The target was Ferredoxin, from Archaea, and the binder was a minibinder of 82 residues.

Target sequence: MDKKEIFSRIKGMKDAKSNHKISSADSTGSTKAKYRIRYERDLCIGVAACVMSSPKYWEMDGEGKAILKQGREVSPGIFEIEISEEDYEESFGAAKECPVNCIHIINLETGEEII

Starting binder, the first parent: QPPRRFSASEMRGIFRRPYRVMMRRRPEFSRSDIKMFFAANVRAVLRQGVSDEDFLRWGRELTRGDPELERIMLEAYREVRQ

Both the complexes and the binding outcomes described here were computed from models of target and binder together; none of them was measured.

## Candidate 1: Ala40Val

Predicted effect on affinity, Ala40Val: detrimental. Position 40 sits on the binder's helix 2, where the parent's alanine made only light contact with Gly46, Ala48 and Met60 of the target. Valine touched the same three residues just as lightly. The substitution added nonpolar bulk without gaining a new partner, and the contacts do not show why it cost anything. The parent kept Ala40.

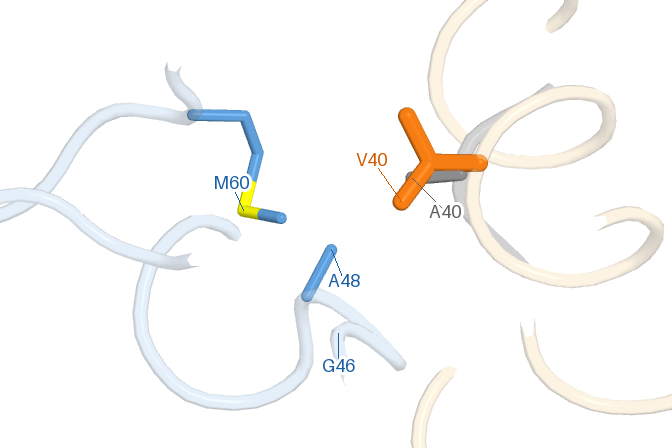
Close-up of Ala40Val, with the old side chain in gray, the new one in orange and target residues Gly46, Ala48 and Met60 in blue. Dashes in these pictures mark polar contacts in a single prediction; the text follows the consensus of the predictions, so the two can differ.

## Candidate 2: Arg17Leu

If Arg17Leu was applied to the binder, binding was predicted to go down, and by a large margin. Arg17, on helix 1, lay against Glu97 of the target and formed a salt bridge with it. Leucine kept only slight contact with Glu97 and Pro99. The likely reason is charge: leucine has none to offer the acidic Glu97. The parent was unchanged.

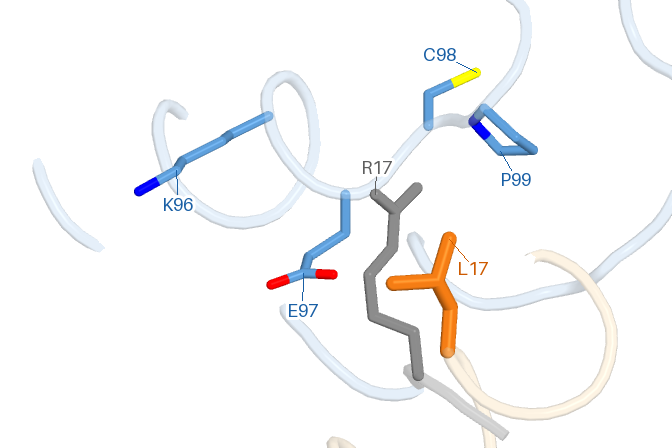
Close-up of Arg17Leu, with target residues Lys96, Glu97, Cys98 and Pro99.

## Candidate 3: Ala44Gly

Predicted affinity for the Ala44Gly variant went down. Ala44 is on helix 2, and its small methyl group rested against the target's Val47. Glycine has no side chain to put there, and what remained was a faint contact with Ile45 and Gly46. Losing that bit of nonpolar surface beside a valine probably explains at least part of the drop. Ala44 stayed in the parent.

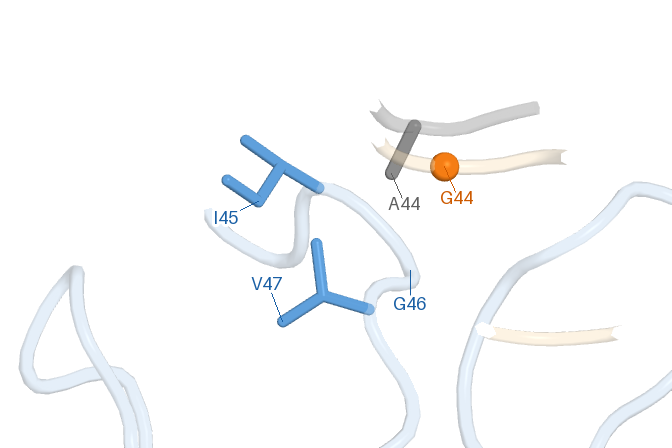
Close-up of Ala44Gly, with target residues Ile45, Gly46 and Val47.

## Candidate 4: Arg17Met

Predicted effect on affinity, Arg17Met: detrimental, though less severely than leucine at the same position. Methionine is long and flexible, and it stayed in good contact with Glu97 while also reaching Pro99. The salt bridge from position 17 was gone, however. The binder's Arg24 formed one with Glu97 instead, yet the prediction still fell. It seems that contact alone did not replace the positive charge at position 17. The parent kept Arg17.

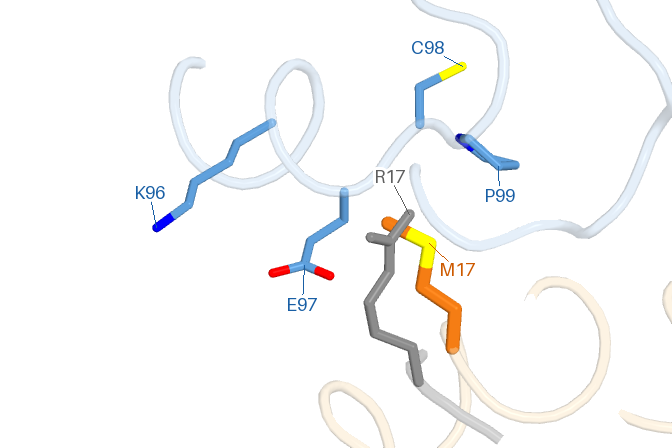
Close-up of Arg17Met, with target residues Lys96, Glu97, Cys98 and Pro99.

## Candidate 5: Val45Asn

If Val45Asn was applied to the binder, binding was predicted to go up, and by a large margin. Position 45 is on helix 2, but neither the valine nor the asparagine held any lasting contact with the target. The one change noted nearby was a loss: Arg17 no longer lay closely against Glu97. The contacts therefore do not explain the gain. What changed at position 45 itself was a nonpolar side chain becoming a polar one. Asn45 was carried forward into the new parent.

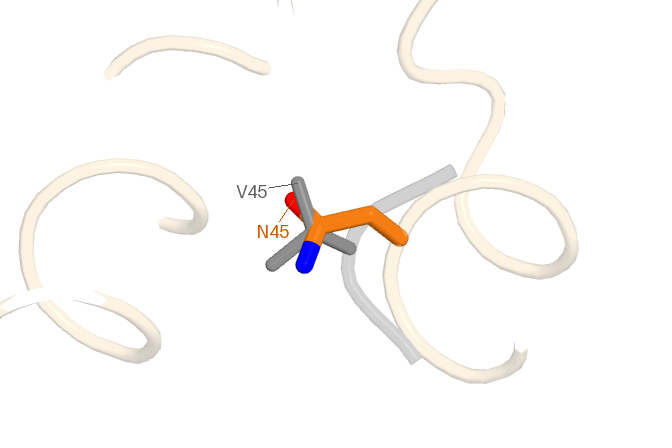
Close-up of Val45Asn, where no target residue is close enough to be drawn.

## Candidate 6: Val21Phe with Arg25His

Predicted affinity for the Val21Phe, Arg25His variant went down sharply. Both positions are on helix 1. In the parent, Val21 lay against Met52 and Glu97, while the side chain of Arg25 hydrogen-bonded to the backbone of Met52 and Ser53 and formed a salt bridge with Glu90. Phenylalanine kept the contacts of Val21 and added Ser53, but His25 held no steady contact with the target, and the binder shifted in its modeled position. The lost contacts were all at position 25, but with two substitutions made together the blame cannot be assigned. Neither was kept.

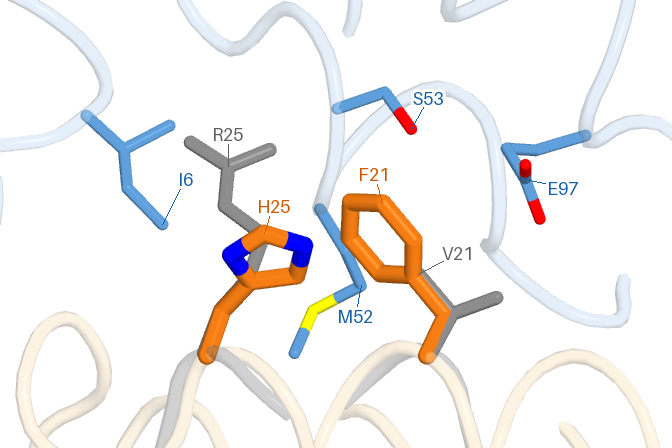
Close-up of Val21Phe and Arg25His, with the old binder laid onto the new pose and target residues Ile6, Met52, Ser53 and Glu97.

## Candidate 7: Arg25Lys

Predicted effect on affinity, Arg25Lys: none of note. Lysine kept the hydrogen bonds to the backbone of the target's Met52 and Ser53 but gave up the salt bridge with Glu90. Lysine is also positively charged, which may be why the exchange was tolerated. The result suggests that the bridge to Glu90 was not essential in this setting. With no advantage predicted, the parent kept Arg25.

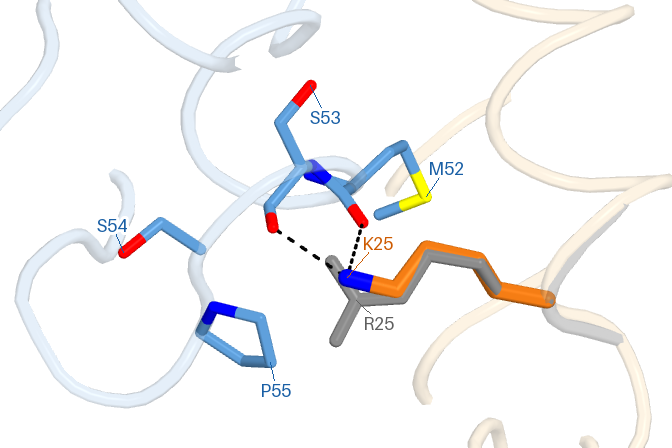
Close-up of Arg25Lys, with the old binder laid onto the new pose and target residues Met52, Ser53, Ser54 and Pro55.

## Candidate 8: Pro18Gln

If Pro18Gln was applied to the binder, binding was predicted to stay flat. Pro18, on helix 1, rested against the target's Ala49. Glutamine held that contact, added Val47, and hydrogen-bonded through its side chain to the backbone of Glu97. Against this, the neighboring Val21 lost its contact with Met52. The gains and the loss may have offset each other. Pro18 remained in the parent.

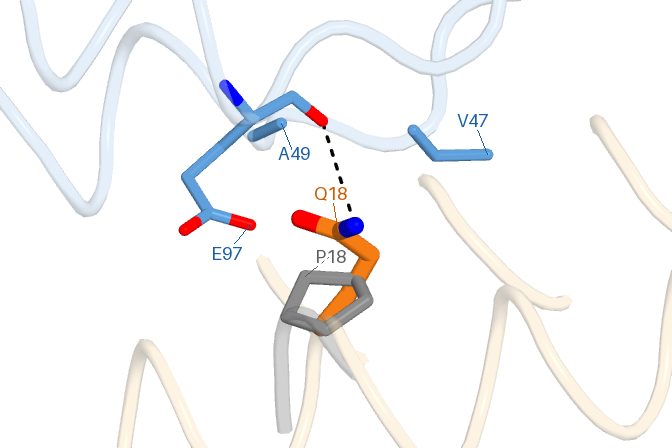
Close-up of Pro18Gln, with the old binder laid onto the new pose and target residues Val47, Ala49 and Glu97.

## Candidate 9: Arg17Leu with Phe37Ser

Predicted affinity for the Arg17Leu, Phe37Ser variant went down by a large margin. Leu17 again lost the salt bridge with Glu97 and rested on Pro99 instead. On helix 2, Ser37 still touched Met52, as Phe37 had, though with a much smaller and more polar side chain. Ala44 gained contact with Gly46, and Arg47 gained a hydrogen bond to the backbone of Gly64, while Pro18 lost Ala49 and Asn41 lost Val47. The missing charge at position 17 matches the earlier leucine result, but the share due to Phe37Ser is unknown. The parent stood.

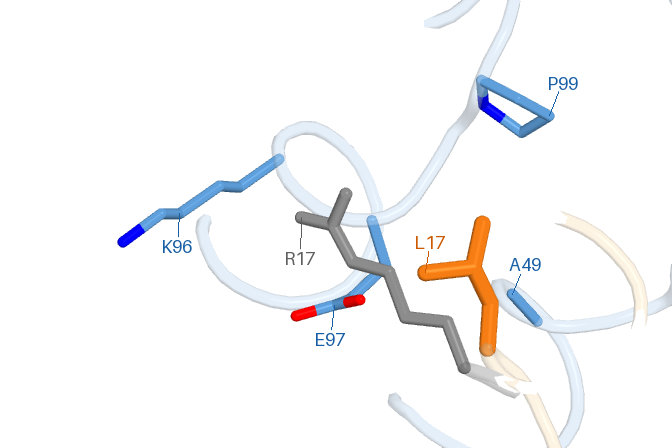
Close-up of Arg17Leu, with target residues Ala49, Lys96, Glu97 and Pro99.

## Candidate 10: Phe29Tyr

Predicted effect on affinity, Phe29Tyr: detrimental. Phe29 is in a loop of the binder, and its ring lay against Met52 and Pro55 of the target. Tyrosine kept Met52 and gained a hydrogen bond to that residue's backbone, but lost Pro55. Elsewhere, Met36 picked up Ala48, while Val21 lost Met52 and Arg25 lost its hydrogen bond to the Met52 backbone. The added hydroxyl group apparently brought one polar contact at the expense of several others. Phe29 was retained.

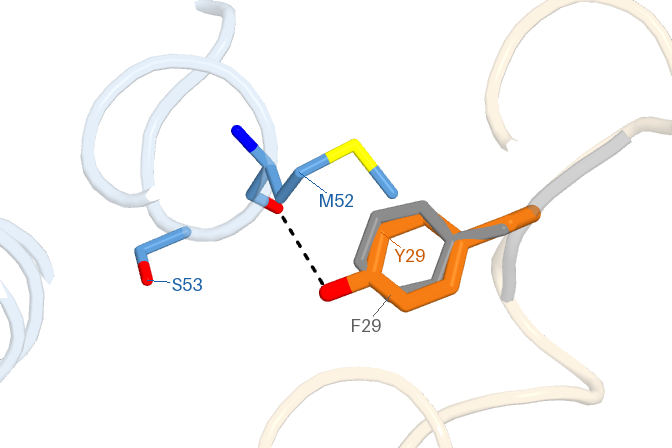
Close-up of Phe29Tyr, with the old binder laid onto the new pose and target residues Met52 and Ser53.

## Candidate 11: Phe6Ile with Ala44Leu

If Phe6Ile and Ala44Leu were applied together, binding was predicted to go down by a large margin. Phe6, in a loop near the start of the binder, lay against Ile45 and Val100 of the target; isoleucine only grazed Ile45. Leu44 made light contact with Ile45 and Val47, no more than alanine had. The modeled position shifted, Phe15 gained contact with Val47, and Asn41 lost both its contact with Val47 and its hydrogen bond to that residue's backbone. Isoleucine lacks the aromatic ring of phenylalanine, which may have mattered, but the two substitutions cannot be separated. Neither was kept.

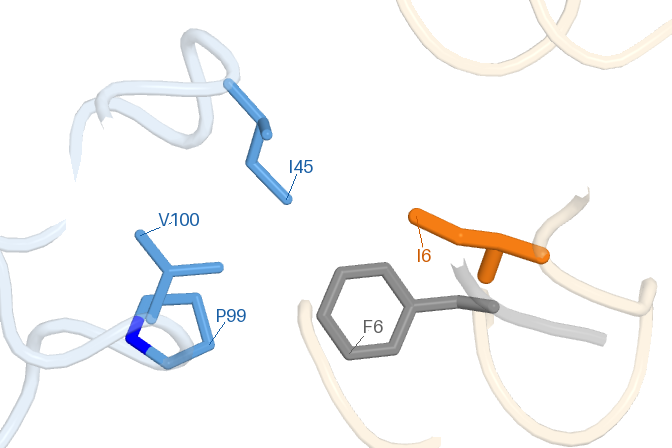
Close-up of Phe6Ile, with target residues Ile45, Pro99 and Val100.

## Candidate 12: Gly13Ala

Predicted affinity for the Gly13Ala variant went up. Gly13, on helix 1, had no steady contact with the target. Alanine reached lightly toward the target's Ile6, Phe7 and Ile10, and Arg17 regained its close contact with Glu97. A small nonpolar methyl group beside three nonpolar residues is a plausible source of the gain, though the new contacts were slight. Ala13 joined Asn45 in the new parent.

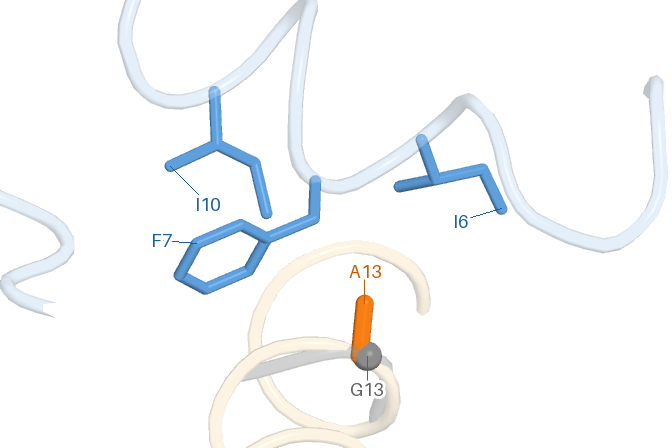
Close-up of Gly13Ala, with the old binder laid onto the new pose and target residues Ile6, Phe7 and Ile10.

## Candidate 13: Ala76Gly

Predicted effect on affinity, Ala76Gly: essentially none. Position 76 is on helix 4, and neither residue held steady contact with the target. Removing a methyl group there left the interface as it was, in line with the flat prediction. The parent kept Ala76.

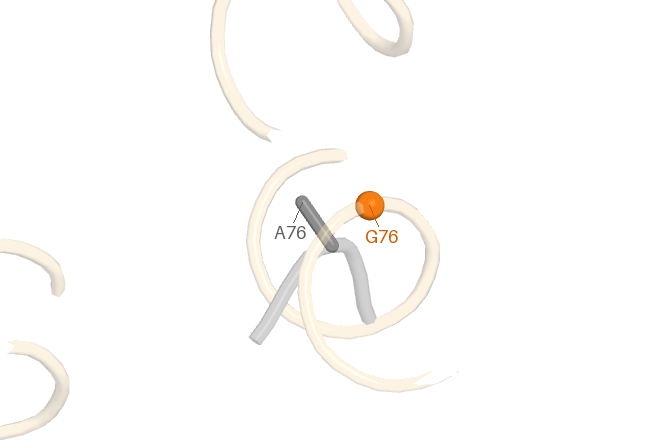
Close-up of Ala76Gly, where no target residue is close enough to be drawn.

## Candidate 14: Arg4Val with Phe6Tyr

If Arg4Val and Phe6Tyr were applied together, binding was predicted to go down. Both positions are in the loop before helix 1. The side chain of Arg4 had hydrogen-bonded to the backbone of the target's Ile10, and Val4, which cannot form such a bond through its side chain, made no steady contact. Tyr6 kept Ile45 and Val100 but lost Ile10. Val21 gained Ser53. Either substitution could have caused the drop, so neither can be singled out. Both were dropped.

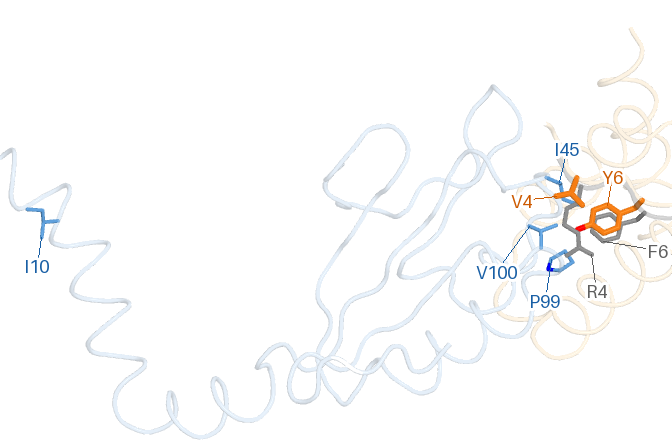
Close-up of Phe6Tyr and Arg4Val, with target residues Ile10, Ile45, Pro99 and Val100.

## Candidate 15: Ala44Gly

Predicted affinity for the Ala44Gly variant went down again, this time by a large margin in the newer parent. Ala44 had been touching Ile45, Gly46 and Val47 lightly; Gly44 held nothing steadily, and the binder settled in a different modeled position. The loss of the small nonpolar side chain fits both tests of glycine here, although the change of position makes this second one harder to read. Ala44 stayed.

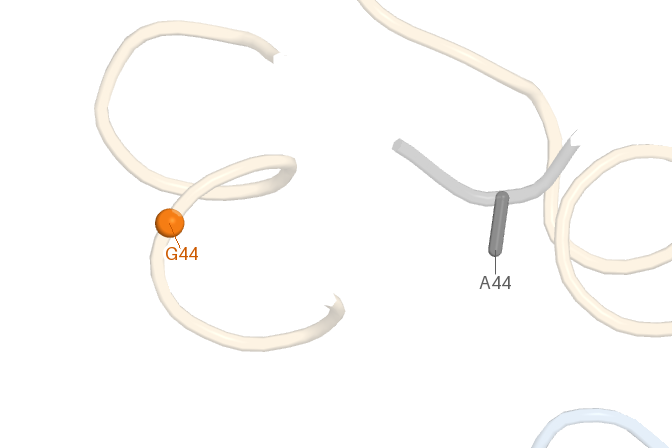
Close-up of Ala44Gly, with the old binder laid onto the new pose and no target residue close enough to be drawn.

## Candidate 16: Phe6Met with Ala44Val

Predicted effect on affinity, Phe6Met with Ala44Val: strongly detrimental. Val44 made fuller contact with Ile45, Gly46 and Val47 than alanine had. Met6, by contrast, kept only a trace of Val100 and lost Ile10 and Ile45. Arg17 also lost its close contact with Glu97, and Asn41 lost Val47. More contact at position 44 evidently did not rescue the pair, but the cause cannot be pinned on either substitution. The parent kept Phe6 and Ala44.

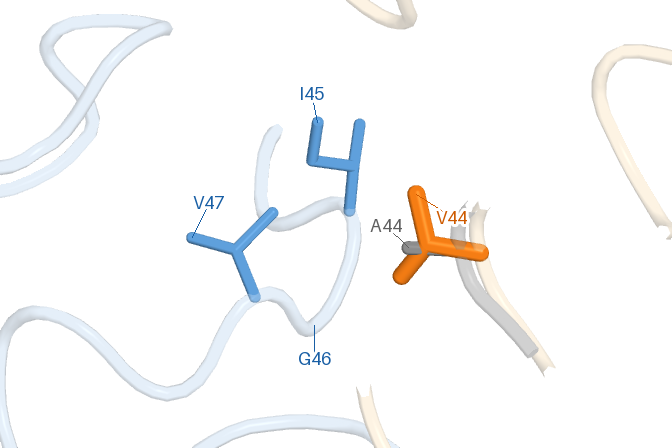
Close-up of Ala44Val, with target residues Ile45, Gly46 and Val47.

## Candidate 17: Pro18Thr with Val42Ala

If Pro18Thr and Val42Ala were applied together, binding was predicted to go up. Thr18 kept Ala49 and added Val47. Position 42, on helix 2, had no steady contact with the target before or after. Arg17 lost its close contact with Glu97, and Arg25 lost its hydrogen bond to the Met52 backbone. The added contact at position 18 may have helped, but the pair was never split, so Val42Ala may deserve some or all of the credit. Both substitutions were carried forward.

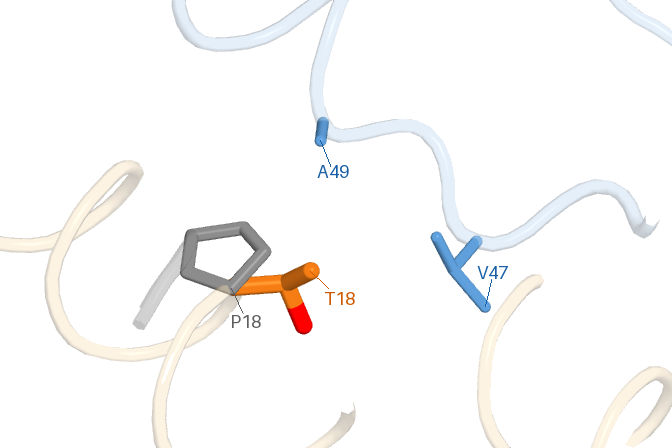
Close-up of Pro18Thr, with target residues Val47 and Ala49.

## The final design

The last candidate was also the best overall. It combined Gly13Ala, Pro18Thr, Val42Ala and Val45Asn, and was predicted to bind far better than the starting design.

Final binder: QPPRRFSASEMRAIFRRTYRVMMRRRPEFSRSDIKMFFAANARANLRQGVSDEDFLRWGRELTRGDPELERIMLEAYREVRQ

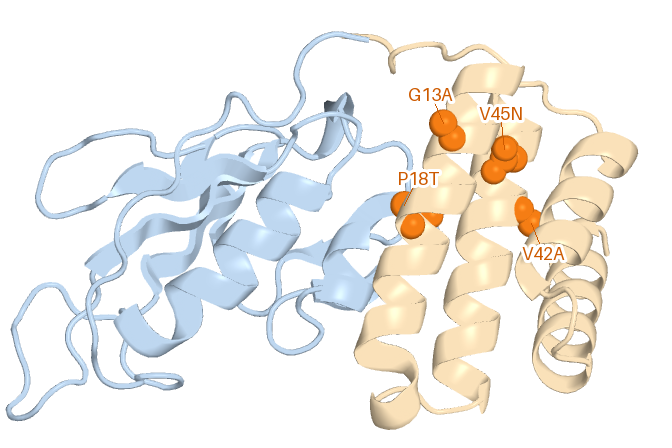
The whole final complex, with the target in pale blue, the binder in pale orange and the side chains that differ from the start as orange spheres.

## What this target wants from a binder

The predictions favored a positive charge at position 17, facing the target's Glu97. Leucine and methionine each cost affinity there on their own, even when methionine kept good contact. At position 25, arginine and lysine were about equal, and both could hydrogen-bond to the target's backbone around Met52 and Ser53; histidine was tried only alongside another substitution.

Position 44 favored alanine, close to Ile45, Gly46 and Val47. Glycine was worse both times, while valine and leucine appeared only in pairs that failed, so larger residues there remain doubtful rather than excluded. Position 29 favored phenylalanine against Met52 over tyrosine. Phenylalanine at position 6, near Ile45 and Val100, looks worth keeping, but every replacement was tested with a second change.

Position 18 accepted glutamine without loss, and threonine was part of an improved pair. Alanine at 13 helped on its own, as did asparagine at 45, the latter without touching the target. The main things to avoid are uncharged residues at 17 and glycine at 44. Extra contact is no guarantee either: several candidates gained contacts and were still predicted to bind worse.